Student: The target is a bacterial response regulatory domain-containing protein, possibly just one domain of it: MVEVAVVSSDNTTASRLADLISAHDFRVTICTPDTLPAALPALFVVAMPALASPEEQVIERLRADETTANVPIVIVSGLPMNELQSVPYASDWTIAIVPEPVEAPVLIDTINFLLGQGQ

The starting design is a 92-residue minibinder: QLEMLIREYNFYMYLAEKYNYFLALLYLYFVTKKFIEDNGFMSEEAERKVAKATDLVNRWDDAGEEERQKIFDEMVQTVKELYFIARNRALQ

This is the structural model for those sequences.
């Protein structure tokens, strides 16, 4: 069973995302920006509520650390388009963004797309 | 690199059209623009498409539902054109 880590400082958001993902044959670990898992997941789902949030800083830390730098990331965000156009992640082939409100098919298709890139 | 651009295009265009999600078009636009810039493919035609896309994105947040659908449709076309500029240049 493929392991996915959900990163959010908001327990309600993390639990909702974990429920959606686990319903599709994934094992889900919920973590906060300060308590990333010791075992490497196949993919991170990062619920990013704001620019310069602790969750956005997790993305930067994950990419700076050689052990996690290639792990795919799905960013879940409800930020308006004018804020998202300034985000520098667009050139990272292993990062994808999913808008809020989250539709389960969109999230799952995106997770599978990123996992399929890595084969 | 071209192979990855093609995979990203097919996936994000699928998401955008199936779910009417403008964010997928914005992401695909940035990926395609970055590819063009990194490979030195920025022509006058590509610059015009970038300017058009920038205008559409800047108008999105303040647009009502009817205008947003028009912006979405124009962005689909603009991103497709930019992608084909990138792909055609990469295949030369």
């Amino acid at each position: 069973m493929v392991e996915v880590a959900v990163v959010s400082s908001d327990n309600t958001t993390a639990s909702r995302l974990a429920d959606l993902i686990s319903a599709h044959d994934f094992r889900v670990t919920i973590c906060t920006p300060d308590t990333l898992p010791a075992a490497l997941p196949a993919l991170f789902v990062v619920a990013m509520p704001a620019l310069a949030s602790p969750e956005e800083q997790v993305i930067e830390r994950l990419r700076a650390d050689e052990t996690t730098a290639n792990v795919p990331i799905v960013i879940v965000s409800g930020l308006p388009m004018n804020e998202l156009q300034s985000v520098p992640y667009a050139s990272d082939w292993t990062i994808a963004i999913v808008p809020e409100p989250v539709e389960a098919p969109v999230l799952i298709d995106t997770i599978n797309f990123l996992l399929g890139q890595g084969q | 690199q071209l192979e990855m651009l093609i995979r990203e295009y097919n996936f994000y265009m699928y998401l955008a059209e199936k779910y009417n999600y403008f964010l997928a078009l914005l992401y695909l636009y940035f990926v395609t623009k970055k590819f063009i810039e990194d490979n030195g493919f920025m022509s006058e035609e590509a610059e015009r498409k970038v300017a058009k896309a920038t205008d559409l994105v800047n108008r999105w947040d303040d647009a009502g539902e009817e205008e947003r659908q028009k912006i979405f449709d124009e962005m689909v076309q603009t991103v497709k054109e930019l992608y084909f500029i990138a792909r055609n240049r990469a295949l030369q």

How does it sit on the target?

Tutor: None of these binders has been made or tested, so every structure and binding effect is a prediction. The binder's first helix runs from target Trp93 and Phe113 to Pro105 and Val106. Its second helix covers target Met81, Leu84 and the strand around Ile97, and its third meets target Met81, Asn82 and Gln85. Each mutant is built on the best design so far, the template.

Student: What happens with isoleucine in place of Met4 and leucine in place of Tyr19?

Tutor: Computed binding goes down sharply, so neither swap is kept. In the template, Met4 lies against target Trp93, and Tyr19 against target Pro105 and Val106. The mutant cannot be placed reliably on the target. Leucine may cover that nonpolar patch less well than a broad ring, but this pair cannot separate the two effects.

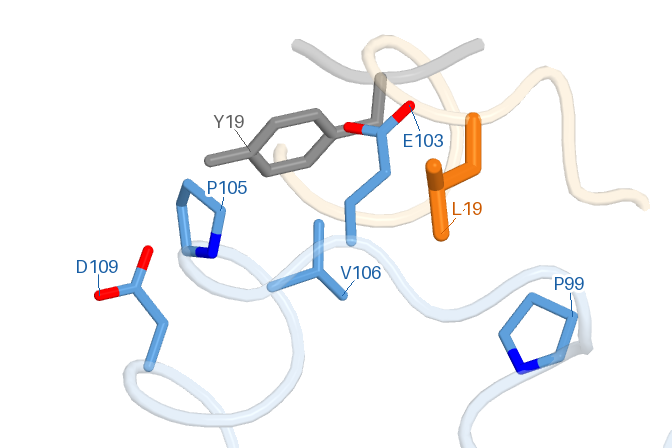
Leucine in place of binder Tyr19 near target Pro105 and Val106, with the old side chain gray, the new one orange and target residues blue. Each close-up shows one of several predicted models, with close polar atoms joined by dashes; the description keeps to bonds found in a majority of the models.

Student: And glutamine in place of Tyr27?

Tutor: That comes out far ahead in the prediction and becomes the template. The tyrosine, on the second helix, touches target Ala90 and Ile97 and hydrogen-bonds to the backbone of Asp92 and Ile95. Glutamine rests against target Ala96 and Ile97 and bonds to the Ile97 backbone. An amide can both donate and accept hydrogen bonds, which probably suits an exposed strand edge. Elsewhere, binder Arg7 gains a bond to the backbone of target Phe113.

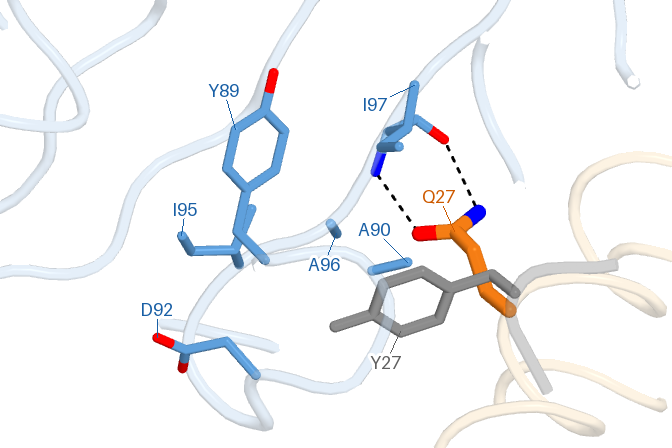
Glutamine in place of binder Tyr27, with target Ala90, Asp92, Ile95, Ala96 and Ile97.

Student: What about threonine in place of Asp61?

Tutor: It is expected to hurt, and the aspartate stays. From the third helix, Asp61 sits against target Pro80 and Met81 and hydrogen-bonds to the backbone of Met81 and Asn82. Threonine only grazes Asn82. The carboxylate plausibly caps the start of that target helix, where backbone NH groups lack partners, and a neutral hydroxyl would be a poor substitute.

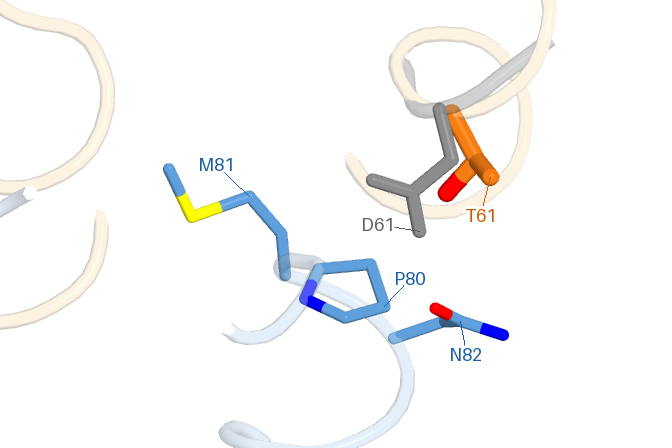
Threonine in place of binder Asp61, beside target Pro80, Met81 and Asn82.

Student: How do leucine in place of Phe30 and lysine in place of Val31 fare?

Tutor: The pair is computed to be favorable, and both enter the template. Phe30 touches target Gln85, Ala90 and Ser91, while leucine keeps only Gln85. Val31 rests on target Ser91 and Trp93; lysine keeps Ser91 and bonds to the backbone of Asp92 and Ile95, the former partners of binder Tyr27. Its long reach and charged tip may suit those carbonyls, though neither swap can be credited alone.

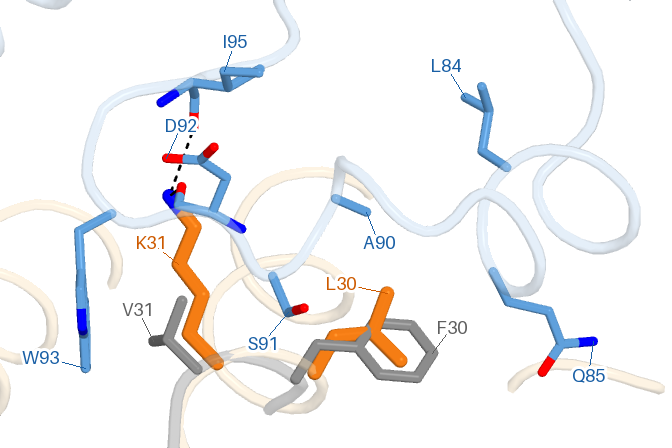
Lysine in place of binder Val31 and leucine in place of Phe30, with target Gln85, Ser91, Asp92 and Ile95.

Student: What does tyrosine in place of Phe11 do?

Tutor: Computed binding holds steady, so the template keeps phenylalanine. Either ring reaches from the first helix to target Asp109, Thr110 and Phe113. The hydroxyl adds hydrogen bonds to Thr110, which perhaps only repay the cost of leaving water.

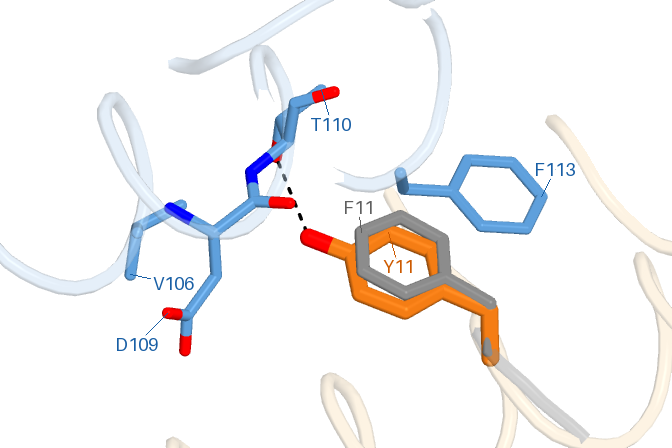
Tyrosine in place of binder Phe11, with target Asp109, Thr110 and Phe113.

Student: And lysine in place of Leu26, with phenylalanine in place of Trp60?

Tutor: This mutant is expected to be a much weaker binder and is set aside. Leu26 nestles among target Met81, Leu84 and Gln85. Lysine bonds to the Met81 backbone but loses Leu84. Phenylalanine still touches target Met81, as the tryptophan does, while binder Val57 and Asn58 lose their hold on target Gln85. A charge in a greasy patch, a smaller ring, or both may loosen this region.

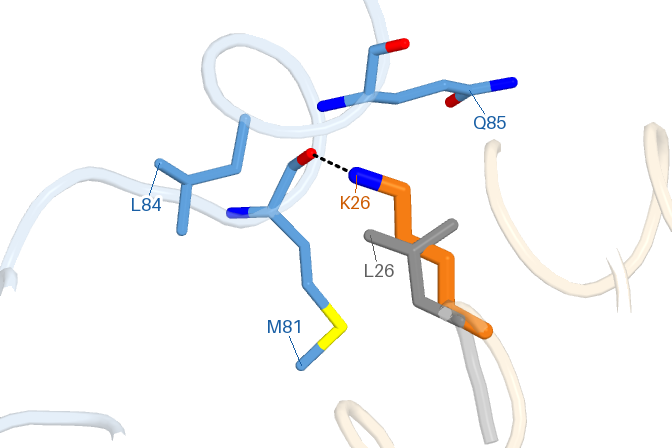
Lysine in place of binder Leu26, with target Met81, Leu84 and Gln85.

Student: What about leucine in place of Asn58?

Tutor: It comes out level in the prediction and is not adopted. Asparagine hydrogen-bonds to target Gln85, which leucine hardly reaches, so that bond seems dispensable.

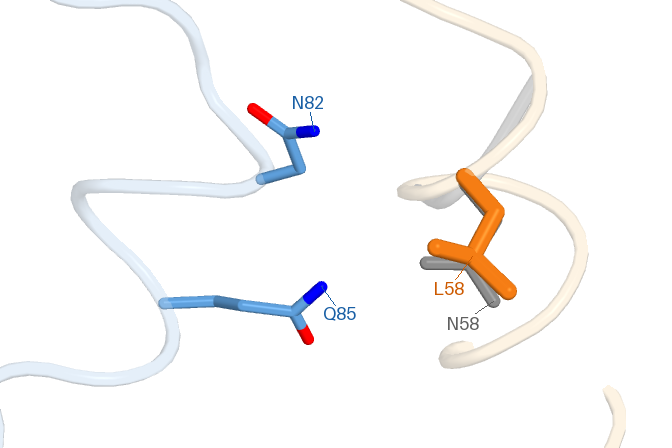
Leucine in place of binder Asn58, near target Asn82 and Gln85.

Student: Suppose we have valine in place of Met4 and methionine in place of Tyr12?

Tutor: The pair is computed to be neutral, and the template stands. Valine keeps the contact with target Trp93, and either residue at binder position 12 merely skims the target. Binder Lys31 loses its bond to target Asp92 without evident cost. Since position 4 accepts a branched side chain here, losing Tyr19 looks the likelier cause of the first mutant's drop.

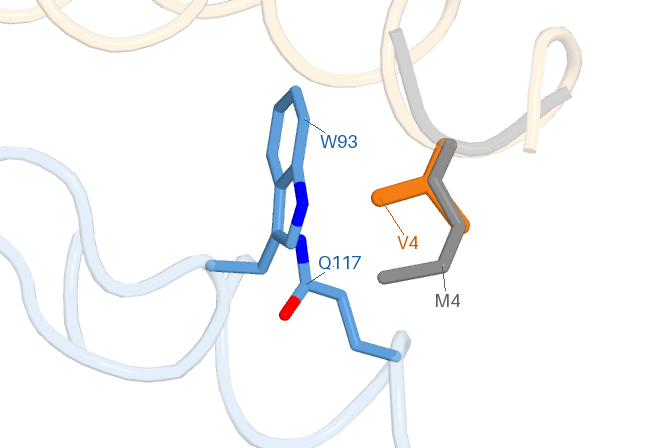
Valine in place of binder Met4, near target Trp93 and Gln117.

Student: How does lysine in place of Tyr14 compare?

Tutor: Predicted binding hardly moves, so tyrosine remains. Its hydrogen bond to target Asp109 disappears, and lysine finds no lasting partner despite the opposite charge nearby. Binder Leu15 settles against target Val106, which might compensate.

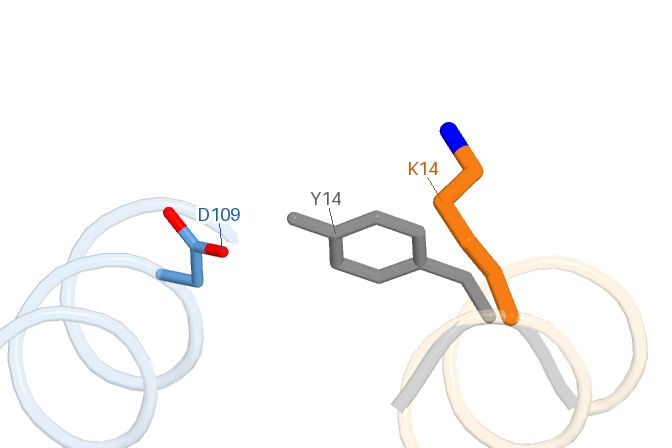
Lysine in place of binder Tyr14, with target Asp109.

Student: And asparagine in place of both Lys34 and Val57?

Tutor: Together they are expected neither to help nor to hurt, and are left out. Binder position 34 touches target Ser91 either way. Val57 leans on target Met81 and Gln85, whereas asparagine keeps touching Met81 and bonds to its backbone and to Gln85. That may be an even trade of nonpolar contact for polar bonds.

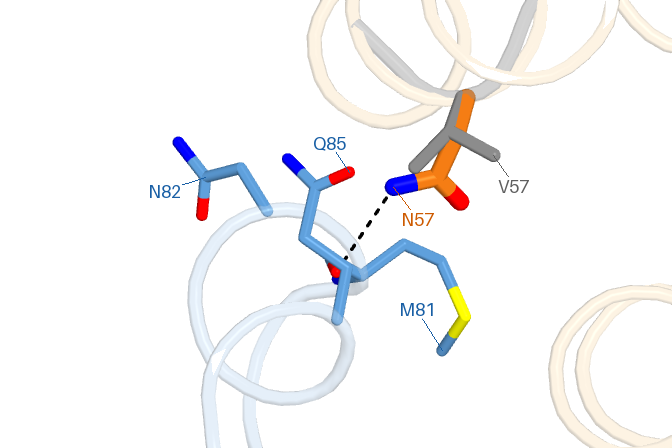
Asparagine in place of binder Val57, with target Met81, Asn82 and Gln85.

Student: What comes of alanine in place of Leu30?

Tutor: The prediction is about even, and leucine stays. The contact moves from target Gln85 to Ala90 and Ser91. Binder Gln27 and Lys31 also pick up target Ala90, while binder Leu26 lets go of target Met81, Leu84 and Gln85. The second helix seems to shift, offsetting losses with gains.

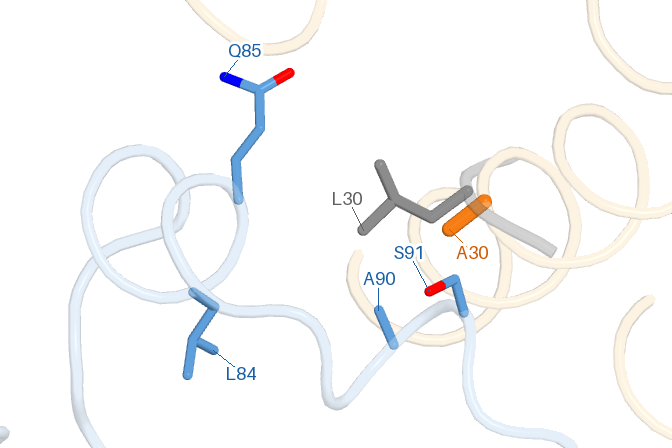
Alanine in place of binder Leu30, with target Leu84, Gln85, Ala90 and Ser91.

Student: What about arginine in place of Met4 and tyrosine in place of Glu8?

Tutor: Computed binding is essentially unchanged, so neither is carried forward. Arginine lies on target Trp93 as methionine does. Tyrosine keeps the glutamate's contacts with target Trp93 and Phe113 and adds a bond to the Trp93 backbone. This end of the first helix appears to accept varied chemistry.

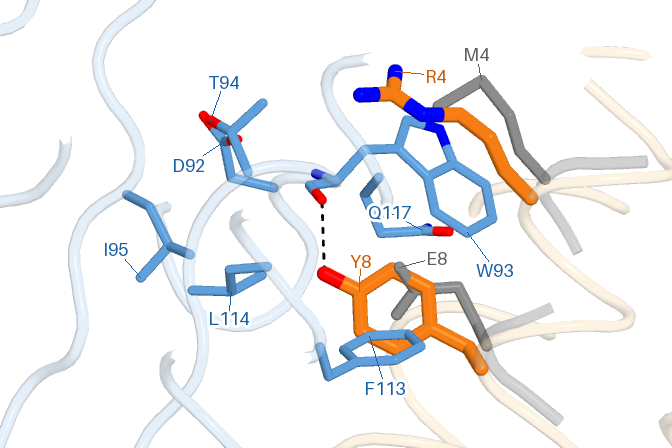
Tyrosine in place of binder Glu8 and arginine in place of Met4, around target Trp93 and Phe113.

Student: And valine in place of Arg7, with asparagine in place of Val57?

Tutor: That mutant is expected to bind about as well as the template, which is retained. Valine still touches target Phe113 but cannot make arginine's bond to its backbone. Asparagine again bonds to target Met81 and Gln85, with no net benefit from the pair.

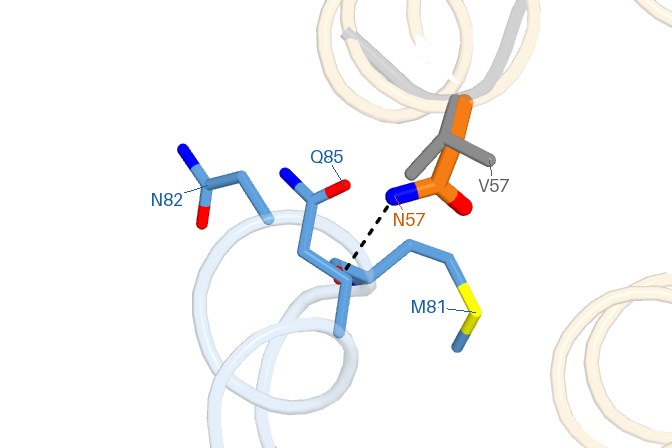
Asparagine in place of binder Val57, beside target Met81, Asn82 and Gln85.

Student: What does aspartate in place of Glu8 do?

Tutor: It is computed to make little difference, and glutamate stays. The shorter acid keeps touching target Trp93 and Phe113 and bonds to Gln117. Binder Arg7 moves its backbone bond from target Phe113 to Gln117, suggesting these polar links are interchangeable.

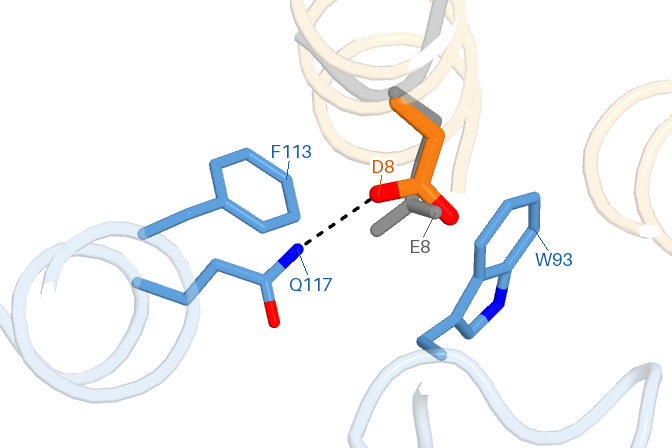
Aspartate in place of binder Glu8, with target Trp93, Phe113 and Gln117.

Student: How about threonine in place of Lys34?

Tutor: The prediction is roughly a tie, leaving the template as it is. Both residues rest on target Ser91, a contact that apparently needs neither length nor charge.

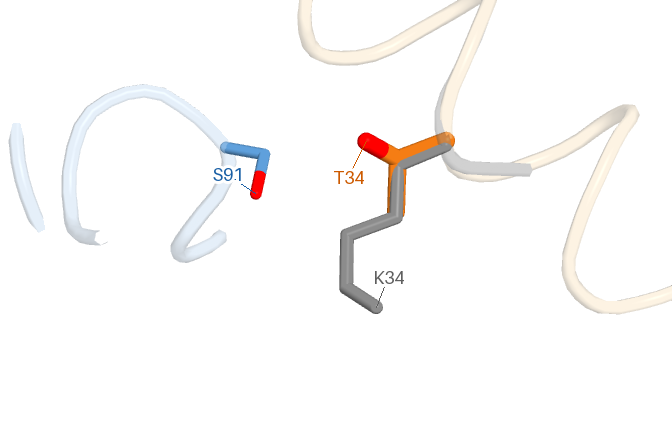
Threonine in place of binder Lys34, beside target Ser91.

Student: And glycine in place of Arg7?

Tutor: Expected binding stays much the same, and the swap is not kept. Glycine gives up the bond to target Phe113 and nearly all contact with it, so the arginine probably contributes little.

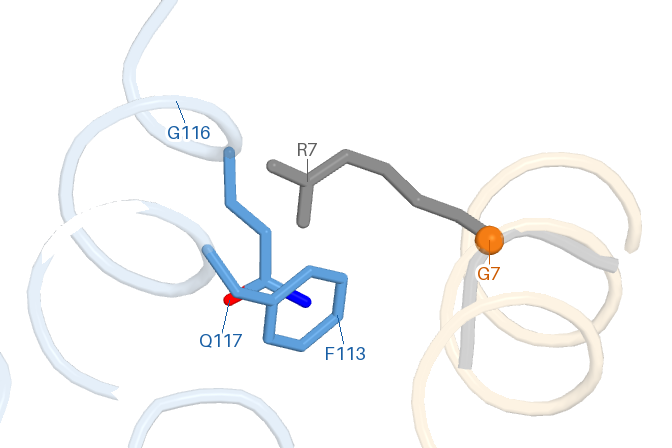
Glycine in place of binder Arg7, near target Phe113, Gly116 and Gln117.

Student: What about valine in place of Leu15?

Tutor: It comes out neither ahead nor behind in the prediction, so leucine remains. Leucine only brushes target Val106 and Thr110, and valine just Val106, so there seems little to lose.

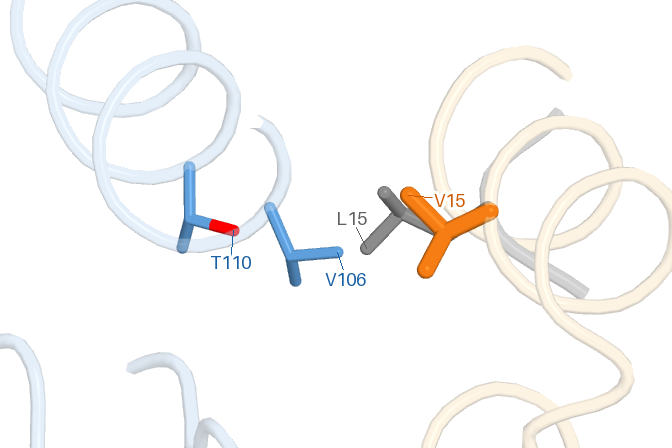
Valine in place of binder Leu15, near target Val106 and Thr110.

Student: Which design is best overall?

Tutor: The one with glutamine in place of Tyr27, leucine in place of Phe30 and lysine in place of Val31, which is far ahead of the start in the prediction: QLEMLIREYNFYMYLAEKYNYFLALLQLYLKTKKFIEDNGFMSEEAERKVAKATDLVNRWDDAGEEERQKIFDEMVQTVKELYFIARNRALQ

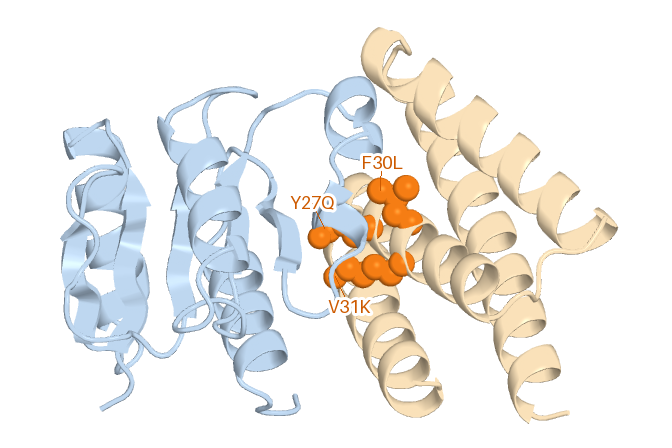
The whole final complex, with the target pale blue, the binder pale orange and the side chains that differ from the start as orange spheres.

Student: So what does this target want from a binder?

Tutor: The predictions favor polar side chains that meet its exposed backbone: glutamine at binder position 27 for target Ile97, and aspartate at 61 for target Met81 and Asn82. Lysine at 31, reaching target Asp92 and Ile95, is favored together with leucine at 30, where alanine does about as well.

They also favor keeping binder Leu26 and Trp60 around target Met81, and probably Tyr19 on target Pro105 and Val106, though that evidence comes from paired swaps. Binder Leu23 and a ring at 11 make broad contacts, but no mutant removes them.

Avoid tyrosine at 27, threonine at 61, lysine at 26 combined with phenylalanine at 60, and leucine at 19 combined with isoleucine at 4. Binder positions 7, 8, 12, 14, 15, 34, 57 and 58 tolerate the swaps tried, and extra hydrogen bonds among them bring no clear predicted gain.